# Reshaping a minibinder's interface with an ArsR family regulator

Target, a DNA-binding ArsR family transcriptional regulator from Alphaproteobacteria: MTSPDPEAGDQQREAVALEALSALGQSTRLRIFRHLVTMAPEPQPAGGIADALGCLQNTLSTHLAILARAGLITGARDGRSILYAANFDGMRSLVNYLLEDCCAGRPEVCAPVFQQLEKGCGCAPAAPAARI

Starting minibinder, 78 residues: GGLSPFEAMEIIDMLLDAIEDGELDEEILERMLAKMPERHRERFREKFNRLRRMLENGDDADDIAFALMDMIEAILAA

Co-folded model of the target and the binder:
């Protein structure tokens, strides 16, 4: 086996990103994901998700499986139930892929996007040069 | 050849939308089949009609979820 082919790695990253975008590109799955984001870090049972979003009787588990396969949510067993949570590592990977190389020599292009996201969730950024 | 990932997801979302709208009927089946390679159409029609009967009968939710995932895997493999 030779060293990894850089073009094969780029194609795999594109495929992963396309799967994540396809999973979010449907209104029910987008609403599920946003709901889990607002409930973070508290994981949610399927019944709670169904109650919050309404009429998902026979399709919710399938939507959850599609989101989980795409790396956008996680499921963990808690007794007889599965609890679901937004996977922020998966979302971070998607956002990093989309914004990678957009700021070649011009970080001011991307900075407003990240600042706006932090304002929306109330998170304070860590200073990269100082570990405060 | 086969379905692109985007074509497959389009069919999957047509199926999920139809179930949620309560409109799993022959019209939606024919629209889904038109997007599929001909070699897969008869098997897909059989799975679709089985799922429709299960929903009409009020079958157990776990059995419905399994049948739905079986159809989705078939679409992704097409």
């Amino acid at each position: 086996m030779t060293s990894p082919d850089p073009e094969a790695g780029d194609q795999q990253r594109e495929a992963v990103a396309l799967e994540a975008l396809s999973a979010l590109g449907q209104s029910t799955r987008l609403r599920i994901f946003r709901h889990l984001v607002t409930m973070a870090p508290e994981p949610q049972p399927a019944g709670g998700i169904a109650d919050a979003l309404g009429c998902l009787q026979n399709t919710l588990s399938t939507h959850l499986a599609i989101l989980a396969r795409a790396g956008l949510i996680t499921g963990a067993r808690d007794g007889r139930s599965i609890l679901y949570a937004a996977n922020f590592d998966g979302m971070r990977s998607l956002v990093n892929y989309l914004l990678e190389d957009c700021c070649a020599g011009r970080p001011e292009v991307c900075a407003p996007v990240f600042q706006q996201l932090e304002k929306g969730c109330g998170c304070a950024p860590a200073a990269p040069a100082a570990r405060i | 050849g086969g379905l692109s990932p985007f074509e497959a997801m389009e069919i999957i979302d047509m199926l999920l939308d139809a179930i949620e709208d309560g409109e799993l009927d022959e019209e939606i089946l024919e629209r889904m089949l038109a997007k599929m390679p001909e070699r897969h159409r008869e098997r897909f029609r059989e799975k679709f009609n089985r799922l429709r009967r299960m929903l009409e009968n009020g079958d157990d939710a776990d059995d419905i979820a399994f049948a739905l995932m079986d159809m989705i895997e078939a679409i992704l493999a097409a």

The binder meets the target mainly through its helices 1 and 4. Its Leu16, Ile19, Leu68, Met69 and Ile72 cover the target helix bearing Thr59 and Thr62. Nearby, binder Asp13 forms a salt bridge with target Arg29, while binder Asp17 and Glu20 supply hydrogen bonds.

All structures and outcomes here are computed from models of the interface, not measured. Each design mutates the best one so far, called the baseline, and is compared with it.

## The threonine patch and its borders

L68A shortens binder Leu68, which rests against target Thr59 and Thr62. The result is a predicted loss. Alanine only grazes Thr62, and the binder also loses the contacts of Asp17 with target Gln26 and Leu55 with target Asn58. Leucine's reach probably helps seat helix 4.

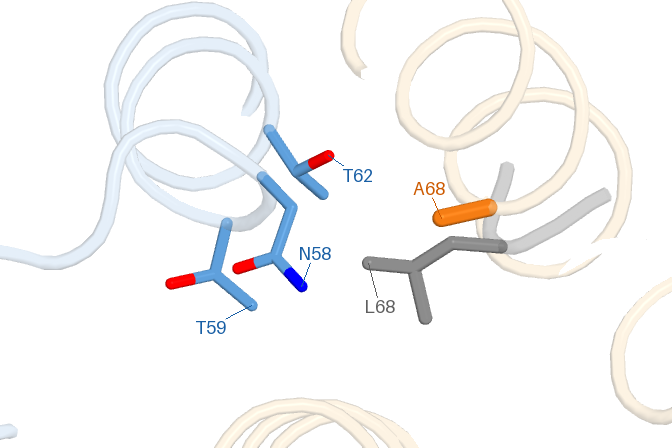
L68A beside target Asn58, Thr59 and Thr62, with the old side chain gray, the new one orange and target residues blue. Dashes in these pictures mark polar contacts in a single prediction; the text follows the consensus of the predictions, so the two can differ.

D17S replaces the helix 1 aspartate that hydrogen bonds to target Gln26. The modelled interface deteriorates. Serine finds no lasting partner and the binder sits differently, suggesting that aspartate helps orient the starting design.

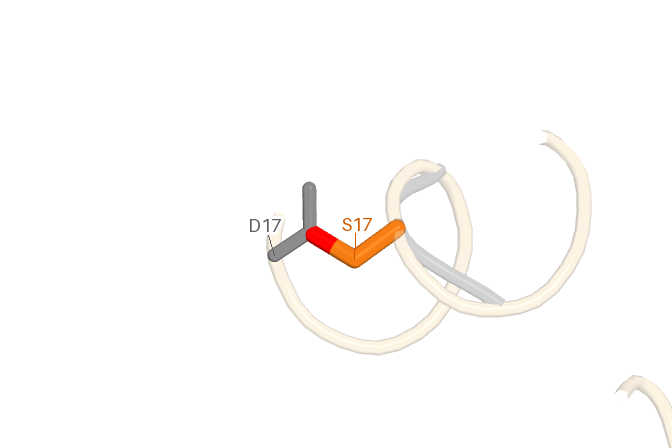
D17S, with the old binder laid onto the new pose and no target residue close enough to draw.

M9R, I12V and L16Q alter helix 1 together. Binder Met9 brushes target Ser22, Arg29 and Ile66, binder Ile12 skims the same isoleucine, and binder Leu16 lies against target Thr59, Thr62 and His63. This design comes out far behind in the prediction, with no reliable placement on the target. Burying polar groups in place of hydrophobic ones may be costly, though no single mutation can be blamed.

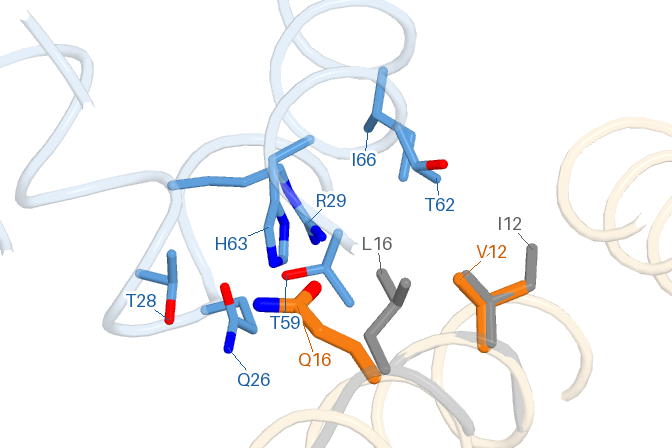
L16Q and I12V laid onto the earlier pose, near target residues including Thr59, Thr62, His63 and Ile66.

D17G, L68F and L76K change the aspartate bonded to target Gln26, the leucine over the target threonines, and a leucine lightly touching target Arg69. The predicted loss is large, and the binder's position becomes uncertain. Glycine could loosen the helix, phenylalanine could crowd the threonines, and lysine could repel the arginine.

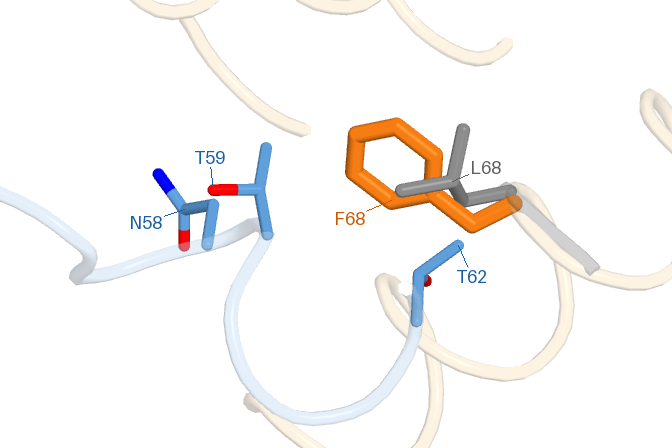
L68F laid onto the earlier pose, with target Asn58, Thr59 and Thr62.

M9N, D13G and L68I replace the loosely engaged methionine, the aspartate that meets target Gln26 and Arg29, and the leucine on target Thr59 and Thr62. Together they are predicted to diminish binding. The binder shifts: Asn9 makes a backbone hydrogen bond with target Arg69, Gly13 grazes that arginine, and Ile68 settles on target Ser61. Losing the salt bridge may contribute to the rearrangement.

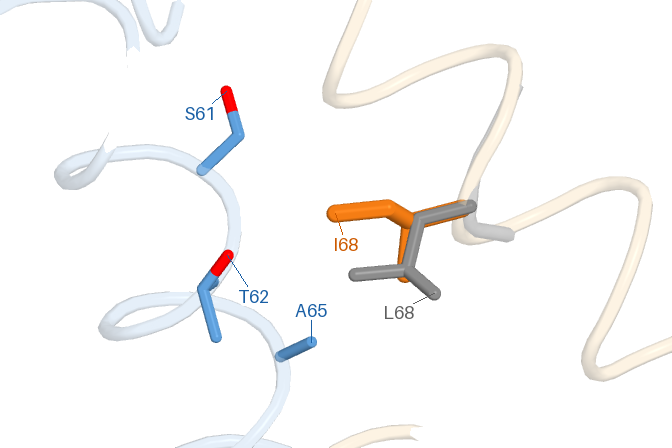
L68I with target Ser61, Thr62 and Ala65, the old binder laid onto the new pose.

## Around target Ser61 and His63

A65D puts a carboxylate on helix 4, where binder Ala65 only just reaches target Ser61. The modelled interface improves, and this design becomes the baseline. Binder Asp65 hydrogen bonds to the serine, so the likely benefit is a polar partner that alanine's methyl group cannot offer.

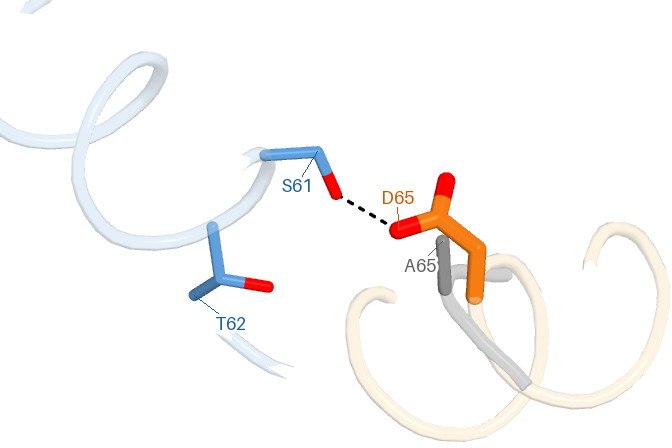
A65D beside target Ser61 and Thr62.

L68V trims binder Leu68, which in this baseline makes only light contact with target Asn58 and Thr62. A large predicted loss follows. Valine brushes the same residues, so the contacts do not explain it. Its branching next to the backbone may suit the helix less well than leucine's shape.

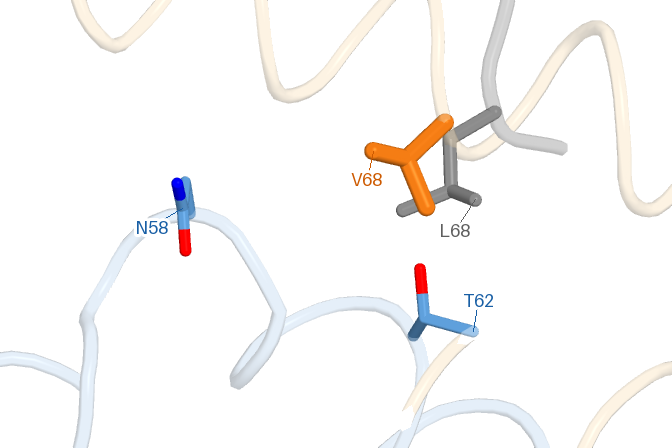
L68V beside target Asn58 and Thr62.

E20G removes a helix 1 side chain that lies against target Leu56 and Thr59 and hydrogen bonds to Thr59 and His63. The mutation is predicted to diminish binding sharply, and no dependable pose emerges. Glycine cannot make those side-chain bonds and probably weakens the helix too.

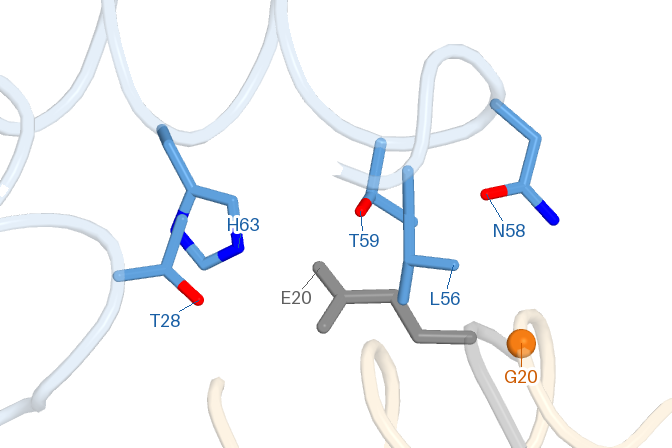
E20G with target residues including Leu56, Thr59 and His63.

E20Y exchanges that same glutamate, the partner of target Thr59 and His63, for an aromatic residue. The modelled interface deteriorates severely, again leaving the placement unresolved. Since neither glycine nor tyrosine substitutes, this spot seems to favor a carboxylate on a flexible arm.

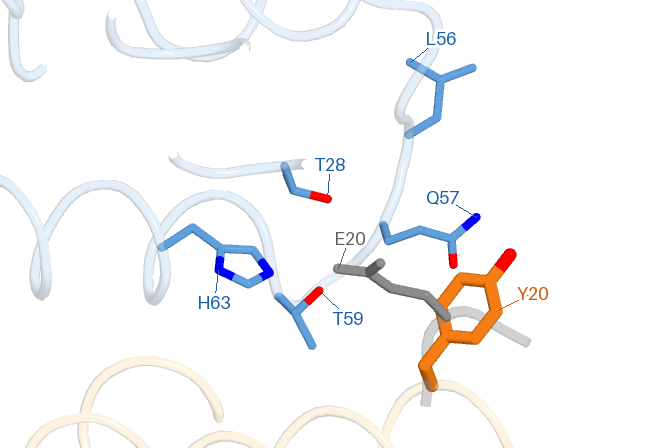
E20Y with target Thr28, Leu56, Gln57, Thr59 and His63.

## The flank around target Leu18, Glu19 and Arg69

P5I and E10N change helix 1 residues with no regular target contact, while M69L changes a helix 4 residue lying on target Thr62. The combination comes out ahead in the prediction, and all three mutations join Asp65 in the baseline. Binder Ile5 now nestles against target Leu18 and Glu19, binder Asn10 stays unengaged, and binder Leu69 keeps the threonine contact. The added nonpolar contact at position 5 is a plausible cause, but it is not tested alone. Binder Asp17 loses its bond to target Gln26, so that bond appears dispensable here.

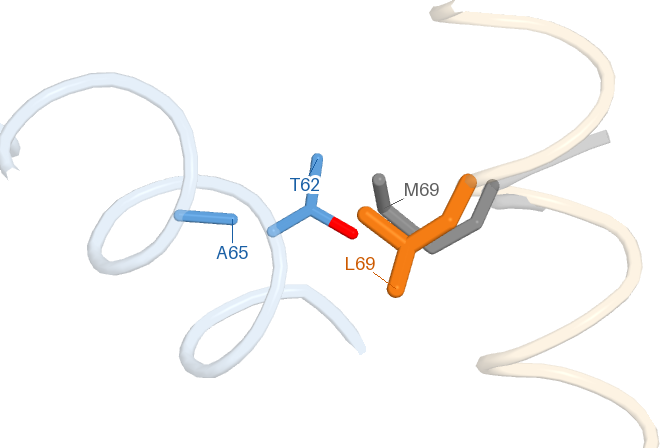
M69L beside target Thr62 and Ala65.

L76Y replaces the helix 4 leucine that now leans on target Arg69. It brings a predicted gain and is carried forward. Tyrosine keeps the same partner, and its ring may offer a broader surface or a cation–π interaction with the arginine's positive charge.

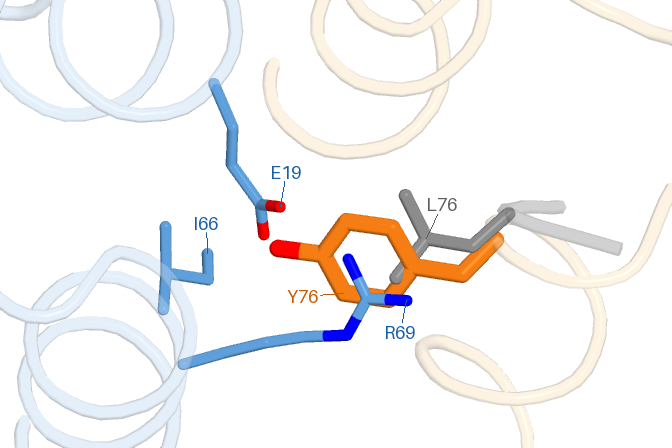
L76Y with target Glu19, Ile66 and Arg69.

## Binder helix 3

N49D adds a negative charge at binder Asn49, which has no consistent target partner. The prediction is essentially unchanged, and the baseline stays. Aspartate is equally unengaged, which probably explains the tolerance.

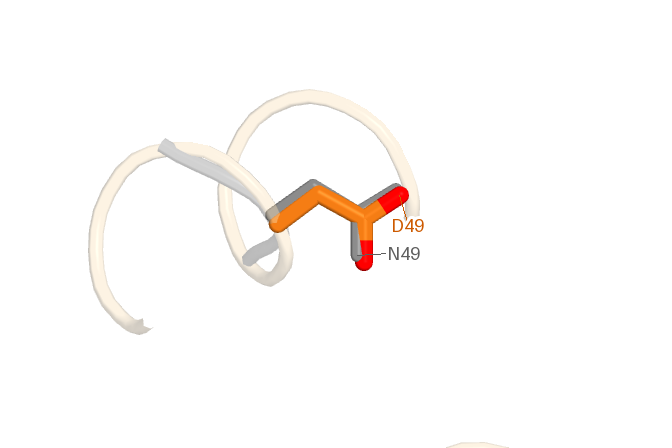
N49D, with no target residue near enough to draw.

L55I swaps binder Leu55 for its isomer. This leucine touches target Asn58 in the starting design but has no stable contact in the baseline. The two designs come out level in the prediction, so leucine remains. Isoleucine gains no partner, leaving its shape little apparent influence.

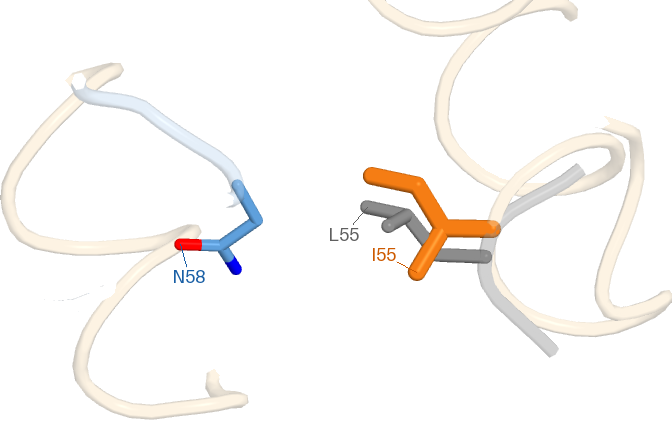
L55I near target Asn58.

## Across the face of helices 1 and 4

A67Q, L68A and Y76L all fall on helix 4. Binder Ala67 has no steady partner, Leu68 covers target Thr62, and Tyr76 meets target Arg69. The modelled interface deteriorates markedly. Gln67 adds no contact, Ala68 scarcely reaches the threonine, and Leu76 stays on the arginine, while binder Glu20 slips off target Leu56. Shrinking positions 68 and 76 probably compounds the costs suggested by the single mutations.

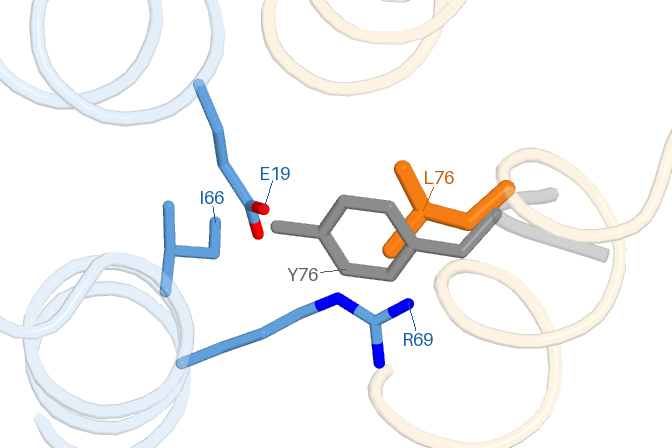
Y76L with target Glu19, Ile66 and Arg69.

I5Y, M9W and D65L replace the isoleucine on target Leu18 and Glu19, the methionine now settled on target Ser22 and Ile66, and the aspartate bonded to target Ser61. The design falls far behind in the prediction, without a convincing docked arrangement. The aromatic rings may be too bulky, and leucine cannot supply the hydrogen bond, but their effects cannot be separated.

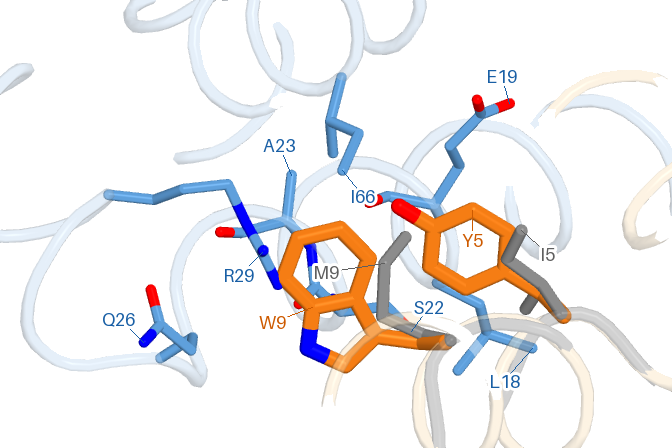
M9W and I5Y laid onto the earlier pose, near target residues including Leu18, Glu19, Ser22 and Ile66.

F6V shrinks a helix 1 phenylalanine that skims target Ser22. Predicted binding holds about steady, and the mutation is not kept. Binder Val6 meets target Leu18, and binder Leu68 regains target Thr59, showing that extra contacts need not mean a better modelled interface.

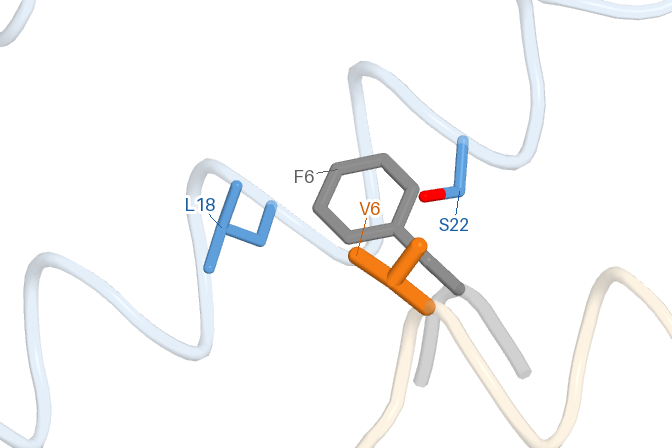
F6V beside target Leu18 and Ser22.

E46R, D65G and Y76L alter an unengaged helix 3 glutamate and the binder's partners for target Ser61 and Arg69. The outcome is a large predicted loss. Arg46 finds no partner, Gly65 only brushes target Asn58, Ser61 and Thr62, and Leu76 retains the arginine contact. Although binder Leu68 picks up target Thr59, giving up the hydrogen bond and the aromatic ring likely outweighs this.

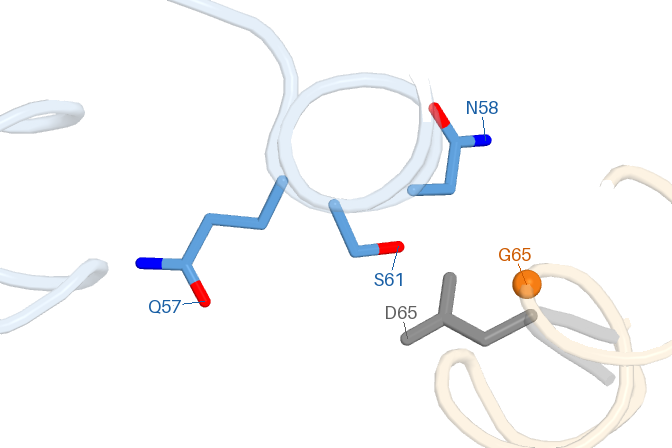
D65G with target Gln57, Asn58 and Ser61.

L68A is made alone on the current baseline, where binder Leu68 rests on target Thr62. It is predicted to diminish binding. Alanine again hardly reaches the threonine, suggesting that the gains elsewhere do not make leucine redundant.

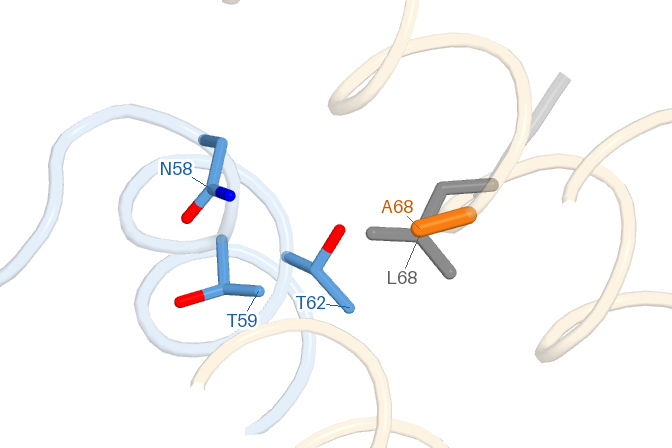
L68A with target Asn58, Thr59 and Thr62.

## The whole interface

The best design carries P5I, E10N, A65D, M69L and L76Y. It comes out far ahead of the start in the prediction, with a well-defined modelled interface.

Final sequence: GGLSIFEAMNIIDMLLDAIEDGELDEEILERMLAKMPERHRERFREKFNRLRRMLENGDDADDIDFALLDMIEAIYAA

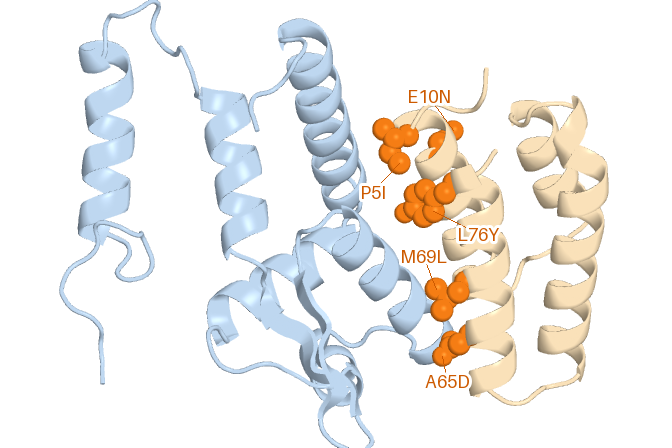
The final complex, with the target pale blue, the binder pale orange and side chains that differ from the start as orange spheres.

The predictions favor an aliphatic center, with binder Leu16, Ile19, Leu68, Leu69 and Ile72 covering target Thr59 and Thr62. Around it they favor well-placed carboxylates: binder Glu20 for target Thr59 and His63, Asp65 for target Ser61, and probably Asp13 for target Arg29. On the flank, tyrosine at binder position 76 suits target Arg69 better than leucine does. Moderately sized hydrophobic residues at binder positions 5 and 9 appear to suit target Leu18 and Ile66, though that evidence comes from combined mutations.

The changes to avoid are shortening binder Leu68, replacing Glu20 with glycine or tyrosine, and disturbing several established contacts at once. The substitutions tried at binder positions 6, 49 and 55 make little predicted difference.